# Shaping a nanobody against a bacterial XRE-family regulator

The starting design is a nanobody modelled against a bacterial transcriptional regulator of the XRE family, with all three of its CDR loops resting on a largely helical surface.

Target sequence: MKKQVEMCLGDQIRSERYRKNLSQLSLSQQCGLHRSYIGLIERGEKNITVINCMKVANALGISLSELIARVESSLISRDCLAEVS

Starting nanobody: QVKLQESGGGLVQPGESLTLSCAVSVRLTRRTLLGWYRQAPGKQREMVASIAYDGYANYLDSVKGRFTVSRDNTKNTVKLQMNSLKPEDTAIYYCNAIIELGGGEYDYWGQGTQVTVSS

Predicted starting complex, target first:
Amino acid sequence: MKKQVEMCLGDQIRSERYRKNLSQLSLSQQCGLHRSYIGLIERGEKNITVINCMKVANALGISLSELIARVESSLISRDCLAEVS
Amino acid sequence: QVKLQESGGGLVQPGESLTLSCAVSVRLTRRTLLGWYRQAPGKQREMVASIAYDGYANYLDSVKGRFTVSRDNTKNTVKLQMNSLKPEDTAIYYCNAIIELGGGEYDYWGQGTQVTVSS
């Protein structure tokens, strides 16, 4: 559960960053978080706080609720977990 | 080693079409952003198009409606359909992949293919 959520959140953040054609550095600058932290989040290696998740969502131009809805949908479909085989 | 190999460049007349193709030597995943960049003489390299695993694409404003990027995740290819070509599109076109490996995100580039649209 915990690791699957972290992986799917990381996948959704990466997908949205790619849709904006942003580097991890550019995203980190826009949300005021360190680039290495963005890397850890996207790889599913960090349990992000709600406040930091909101900063990332705002920098990506979406609401936190929309980001979380996409994460929940991705968990149900298991799309974000398909590459772990 | 990740390798990118472009093909499909050439000399064409204004208004004609070309399709660029790029073969990628590794499996395309959700952690792969593919794209096309170009560089004309004396200019900086610029992003032309990018495409994520789910097919979401970005385009340079000046090519929107004329160029279409696509990726085939099973054949490990990315393509750029270039319609209504103009002399301003003359450049070396580079295939690009941004790939997340466990220790970081890395850029990979092809050798480039020349596209020349006669003036």
């Amino acid at each position: 559960m915990k690791k699957q959520v972290e992986m799917c959140l990381g996948d959704q953040i990466r997908s949205e960053r790619y849709r904006k054609n942003l580097s991890q550095l550019s995203l980190s600058q826009q949300c005021g978080l360190h680039r290495s932290y963005i890397g850890l989040i996207e790889r599913g290696e960090k349990n992000i706080t709600v406040i930091n998740c909101m900063k990332v969502a705002n920098a990506l131009g979406i609401s936190l609720s929309e980001l979380i809805a996409r994460v929940e949908s991705s968990l149900i479909s298991r799309d974000c977990l398909a590459e772990v085989s | 080693q990740v390798k990118l190999q472009e093909s499909g460049g050439g000399l064409v007349q204004p208004g004609e079409s070309l399709t660029l193709s790029c073969a990628v030597s590794v499996r395309l995943t959700r952690r792969t952003l593919l794209g096309w960049y170009r560089q004309a003489p004396g200019k900086q390299r610029e992003m032309v198009a990018s495409i994520a695993y789910d097919g979401y694409a970005n385009y340079l404003d000046s090519v929107k409606g004329r160029f279409t990027v696509s990726r085939d995740n099973t054949k490990n290819t990315v393509k750029l359909q270039m319609n209504s070509l103009k002399p301003e599109d003359t450049a070396i076109y580079y295939c690009n992949a941004i790939i997340e490996l466990g220790g970081g995100e890395y850029d990979y580039w092809g050798q480039g293919t020349q596209v020349t649209v006669s003036s």

Residues are numbered sequentially along each chain, not by an antibody scheme. In CDR1, T29 and R30 lie against target E83, R30 also forms a salt bridge with target D11, R31 sits beside target R14, and L33 leans on target Y18. In CDR2, D54 and Y56 meet target R19, while N58 hydrogen-bonds to the target backbone. In CDR3, E100 and E105 pair with target R43 and R17, respectively.

The structures, and every verdict on whether binding rises, falls or holds, come from computation rather than measurement. Each trial alters the reference, meaning the best design so far, and is compared with it.

## Trial 1: S50N and G103L

What happens when S50N in CDR2 is combined with G103L in CDR3? The variant is a poorer predicted binder and is set aside. Binder S50 only grazes target N21, as G103 does target R43. Larger residues may crowd these spots, but the variant cannot be placed reliably, and neither mutation can be singled out.

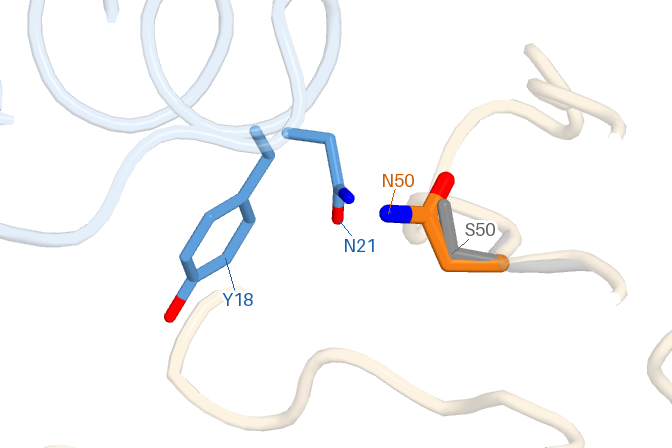
S50N overlaid on the reference pose near target Y18 and N21, with the old side chain gray, the new one orange and target residues blue. Throughout, dashed lines are the polar contacts of just the one model drawn; the description keeps to bonds found in a majority of the models.

## Trial 2: L33W and N58E

How do L33W and N58E fare together? They are expected to reduce affinity sharply. Binder L33 rests against target Y18, and N58 hydrogen-bonds to the backbone of target Y18 and R19. Tryptophan adds considerable bulk, while glutamate lacks asparagine's hydrogen-bond donor. Either could explain why no dependable binding mode emerges.

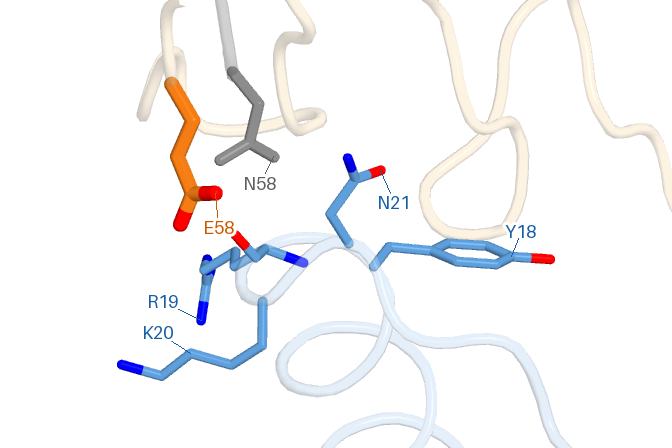
N58E beside target Y18, R19, K20 and N21.

## Trial 3: L33I and D54R

What about L33I with D54R? This is a far poorer predicted binder, with an uncertain placement. Binder D54 forms a salt bridge with target R19, so arginine would turn attraction into repulsion. That is a plausible cause, although isoleucine's different branching could also disturb the fit against target Y18.

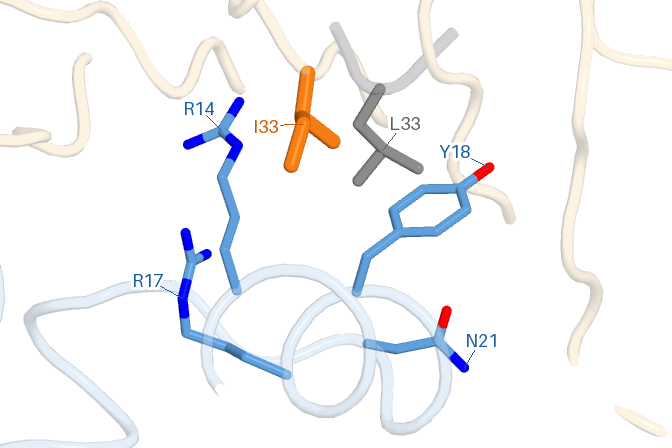
L33I among target R14, R17, Y18 and N21.

## Trial 4: R31V

What does R31V do on its own? It is expected to reduce affinity greatly. Binder R31 lies against target R14 despite their shared positive charge. Valine removes that apparent conflict, yet yields no convincing complex. The long arginine side chain may provide packing worth more than the repulsion costs.

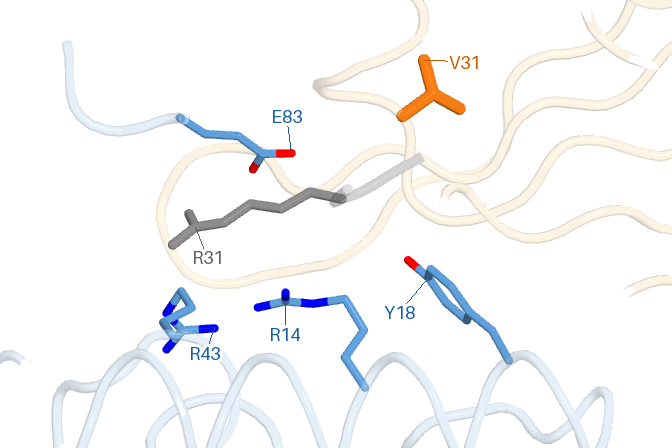
R31V overlaid on the reference pose, with target R14, Y18, R43 and E83.

## Trial 5: N58D and G102A

Where do N58D and G102A lead? They give a much poorer predicted binder whose position is unresolved. Aspartate keeps the size of binder N58 but cannot donate hydrogen bonds to the backbone at target Y18 and R19. Alanine could also restrict CDR3 where G102 brushes target R43, so the blame cannot be assigned.

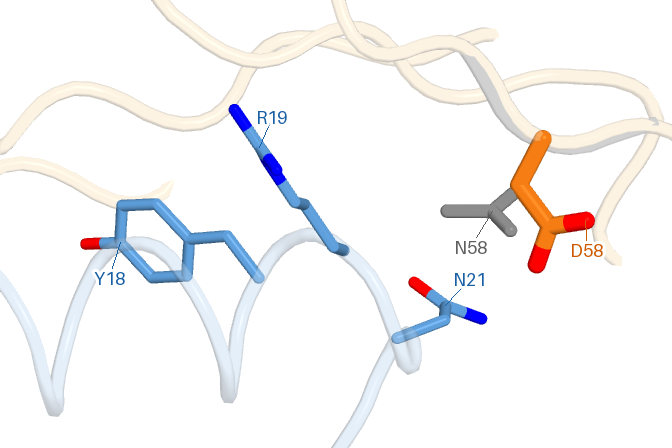
N58D superimposed on the reference pose near target Y18, R19 and N21.

## Trial 6: R30Y and A52S

How does the design respond to R30Y and A52S? The pair is expected to reduce affinity. Binder R30 reaches along target D11, D79 and E83, and tyrosine cannot reproduce its salt bridge with D11. Serine adds polarity where A52 lightly meets target Y18. Without a trustworthy model of the variant, both remain possible causes.

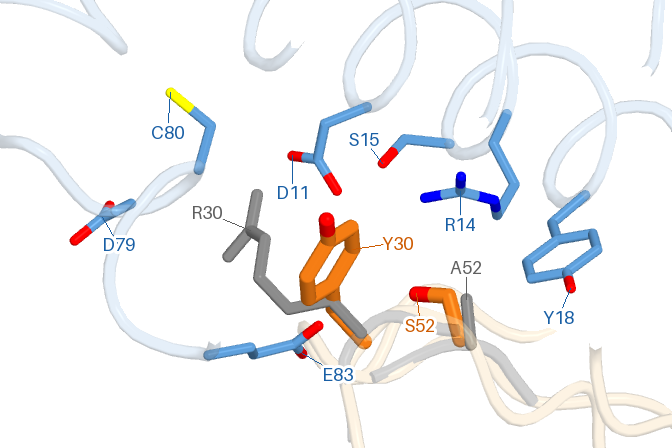
R30Y and A52S overlaid on the reference pose, with target residues including D11, Y18, D79 and E83.

## Trial 7: T29N

What follows from T29N in CDR1? Predicted affinity is essentially unchanged, and the starting design remains the reference. Threonine rests against target E83, whereas asparagine only skims it. Loosening this contact at no clear cost suggests that it contributes little.

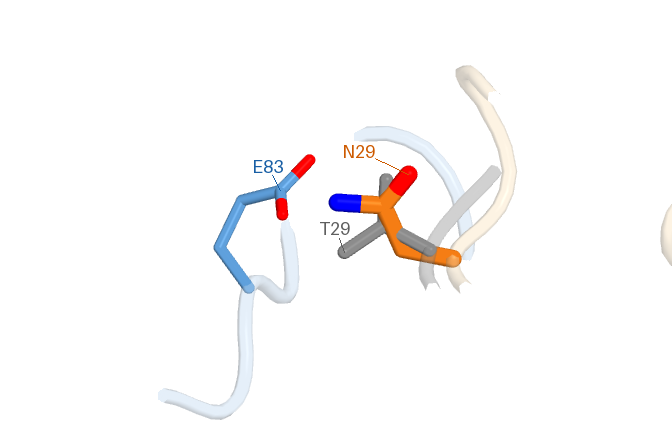
T29N next to target E83.

## Trial 8: E100Y

How does E100Y in CDR3 compare? It makes a far poorer predicted binder, with no well-defined docking. Binder E100 hydrogen-bonds to target Q24 and forms a salt bridge with target R43, although the acidic target E42 is close. Tyrosine gives up the charge and adds a bulky ring, which probably suits this polar patch badly.

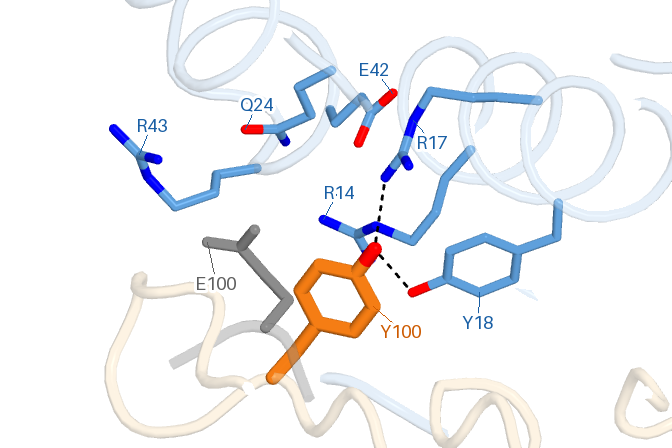
E100Y with surrounding target residues, including Q24, E42 and R43.

## Trial 9: I98N

What is the effect of I98N? A large reduction in affinity is expected. Binder I98 makes only glancing contact with target Y18, and the variant has no reliable placement, so the contacts do not explain the loss. Perhaps a hydrophobic side chain here helps support CDR3.

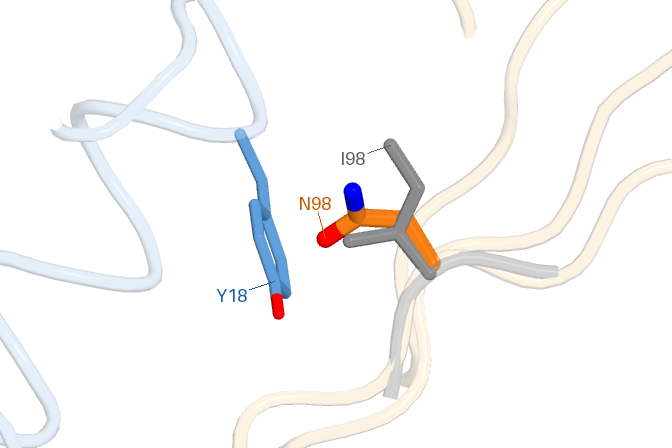
I98N superimposed on the reference pose beside target Y18.

## Trial 10: D54N

What happens with D54N alone? It is expected to reduce affinity steeply. Asparagine has nearly the shape of aspartate but no charge, so it cannot keep the salt bridge with target R19. The modelled complex becomes uncertain, suggesting that the charge itself matters.

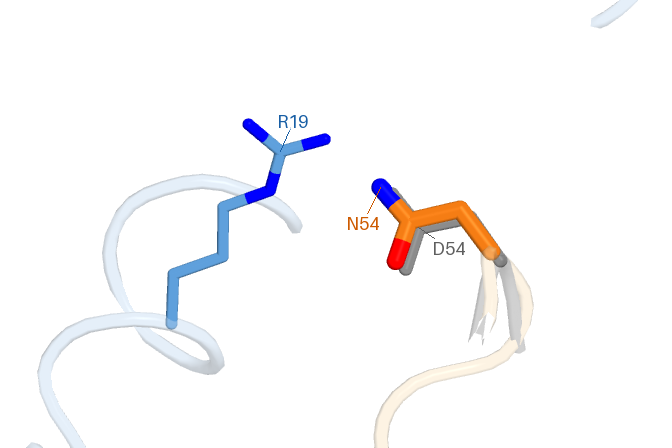
D54N overlaid on the reference pose beside target R19.

## Trial 11: E105K

Which way does E105K move the design? The result is a much poorer predicted binder, without a settled orientation. Binder E105 forms a salt bridge with target R17, hydrogen-bonds to target Y18 and lies against target Q24. Lysine might attract the nearby target E42, but losing that network and facing R17 apparently outweighs any benefit.

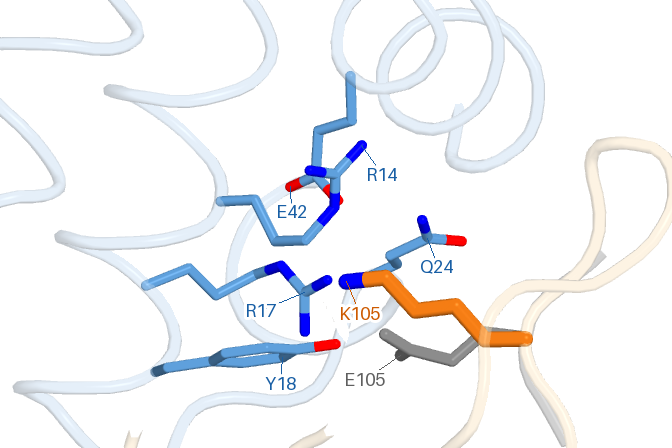
E105K overlaid on the reference pose among target R14, R17, Y18, Q24 and E42.

## Trial 12: D54S

And what of D54S? This mutation is expected to reduce affinity greatly, and it leaves the binding mode unclear. Serine can form hydrogen bonds, but it is short and neutral. As with asparagine, the likely problem is the missing negative charge opposite target R19.

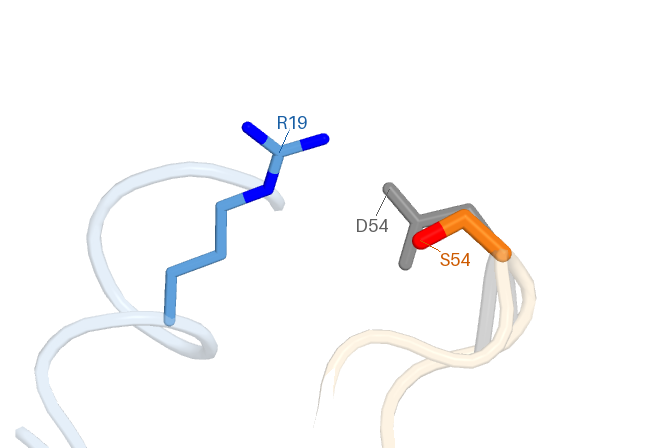
D54S superimposed on the reference pose next to target R19.

## Trial 13: R30K and G102I

How do R30K and G102I fare together? They are expected to enhance affinity, and both are carried into a new reference. Binder K30 keeps the salt bridge with target D11 and the contact with target E83. It hydrogen-bonds to the backbone of target D79, while the earlier hydrogen bond to E83 disappears.

Binder I102 makes no consistent target contact, where glycine had brushed R43, and binder E105 gains a hydrogen bond to the backbone of target Q24. The benefit could come from lysine's fit, a subtly reshaped CDR3, or both.

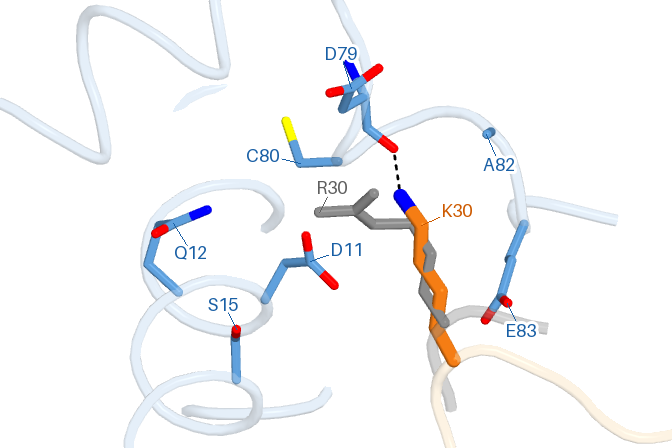
R30K with surrounding target residues, including D11, D79 and E83.

## Trial 14: R31H and D54S

What do R31H and D54S do to this reference? They produce a far poorer predicted binder that cannot be positioned with confidence. In the reference, binder R31 lies against target R14, and its backbone hydrogen-bonds to target Y18. D54S removes the charge facing target R19 and was already damaging alone, so histidine's own effect is unknown.

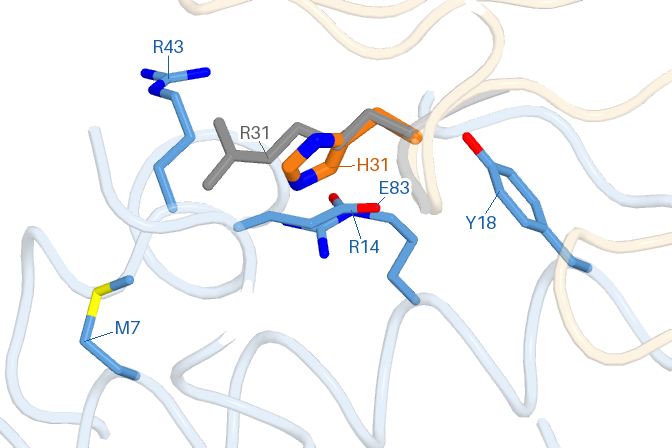
R31H overlaid on the reference pose, with target residues including R14 and Y18.

## Trial 15: L33Y

What comes of L33Y by itself? Affinity is expected to fall sharply. Leucine offers a compact nonpolar surface to the ring of target Y18, whereas tyrosine is longer, more rigid and polar at its tip. No dependable complex emerges, and a poor fit in this space is a reasonable inference.

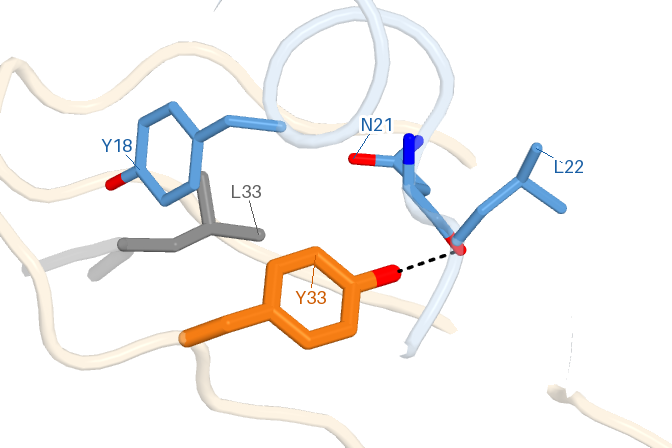
L33Y near target Y18, N21 and L22.

## Trial 16: K30Y and A52S

How does the pairing of K30Y and A52S turn out? It gives a much poorer predicted binder with unresolved contacts. Tyrosine removes the amine that binder K30 offers to target D11 and D79, while serine alters A52, which now sits against target Y18. This echoes trial 6, but again the two mutations cannot be separated.

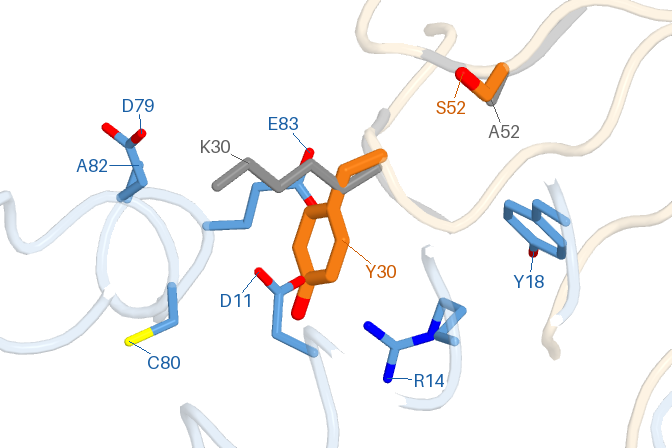
K30Y and A52S superimposed on the reference pose, with target residues including D11, Y18, D79 and E83.

## Trial 17: I98L

What is the effect of I98L? It is expected to enhance affinity greatly, and it joins R30K and G102I in the reference. Isoleucine only grazes target Y18, whereas leucine settles against target S23. The two are equal in size and both hydrophobic, but leucine branches farther from the backbone. Taken with I98N, this suggests that the position rewards a nonpolar side chain of a particular shape.

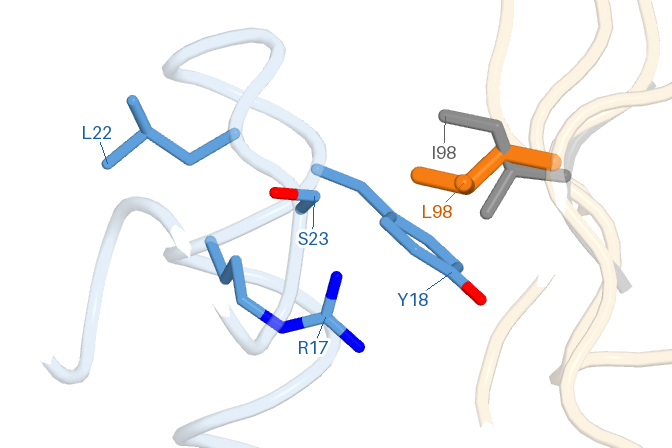
I98L among target R17, Y18, L22 and S23.

## Trial 18: D54N

How does D54N fare in this background? The variant is a far poorer predicted binder, so aspartate stays. Neutralizing the partner of target R19 again leaves the placement uncertain. The gains elsewhere apparently do not make this salt bridge dispensable.

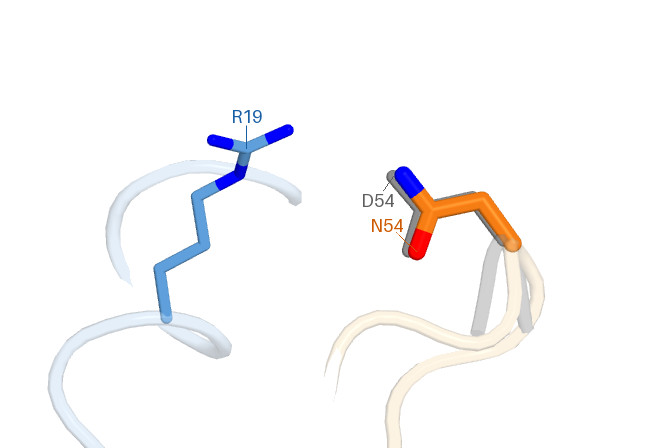
D54N overlaid on the current reference pose beside target R19.

## The resulting design

The best design overall carries R30K, I98L and G102I. It is a far better predicted binder than the start, although confidence in its modelled interface is moderate.

Final nanobody: QVKLQESGGGLVQPGESLTLSCAVSVRLTKRTLLGWYRQAPGKQREMVASIAYDGYANYLDSVKGRFTVSRDNTKNTVKLQMNSLKPEDTAIYYCNALIELIGGEYDYWGQGTQVTVSS

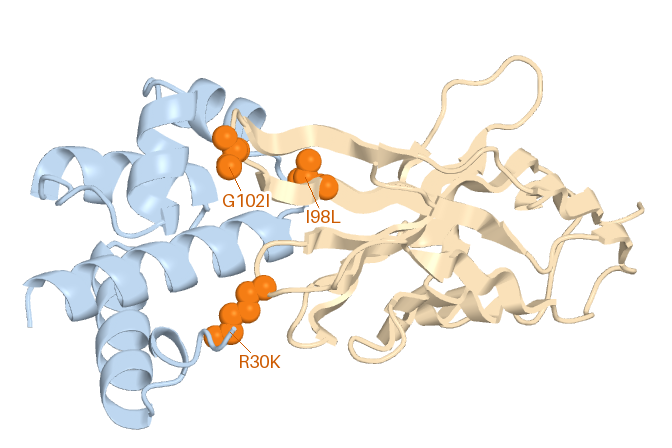
The whole final complex, with the target pale blue, the binder pale orange and the side chains that differ from the start as orange spheres.

## What does this target want from a binder?

The predictions favor acidic side chains facing three of the target's arginines: binder D54 with R19, E100 with R43 and E105 with R17. The case is clearest at position 54, where even the similarly shaped asparagine fares badly. Both glutamates also hydrogen-bond to target Q24 in the final model.

Around target Y18 and S23, they favor moderately sized nonpolar side chains, namely leucine at binder positions 33 and 98. Nearby, binder A52 rests on target Y18, Y56 lies against target R19, S50 hydrogen-bonds to target N21, and N58 holds the target backbone. Keeping these is prudent, although none was mutated alone.

In CDR1, the predictions favor long, positively charged residues at positions 30 and 31. The evidence for K30 is less direct: it arrived together with I102, and the final model retains its hydrogen bond to the backbone of target D79 but not its salt bridge with D11.

The changes to avoid are neutralizing or reversing the binder's interface acids, placing an aromatic ring at position 33, making position 98 polar, and shortening R31 to valine. Like charges in proximity are not reason enough to replace a residue, since the replacements tried at R31, E100 and E105 are all expected to reduce affinity.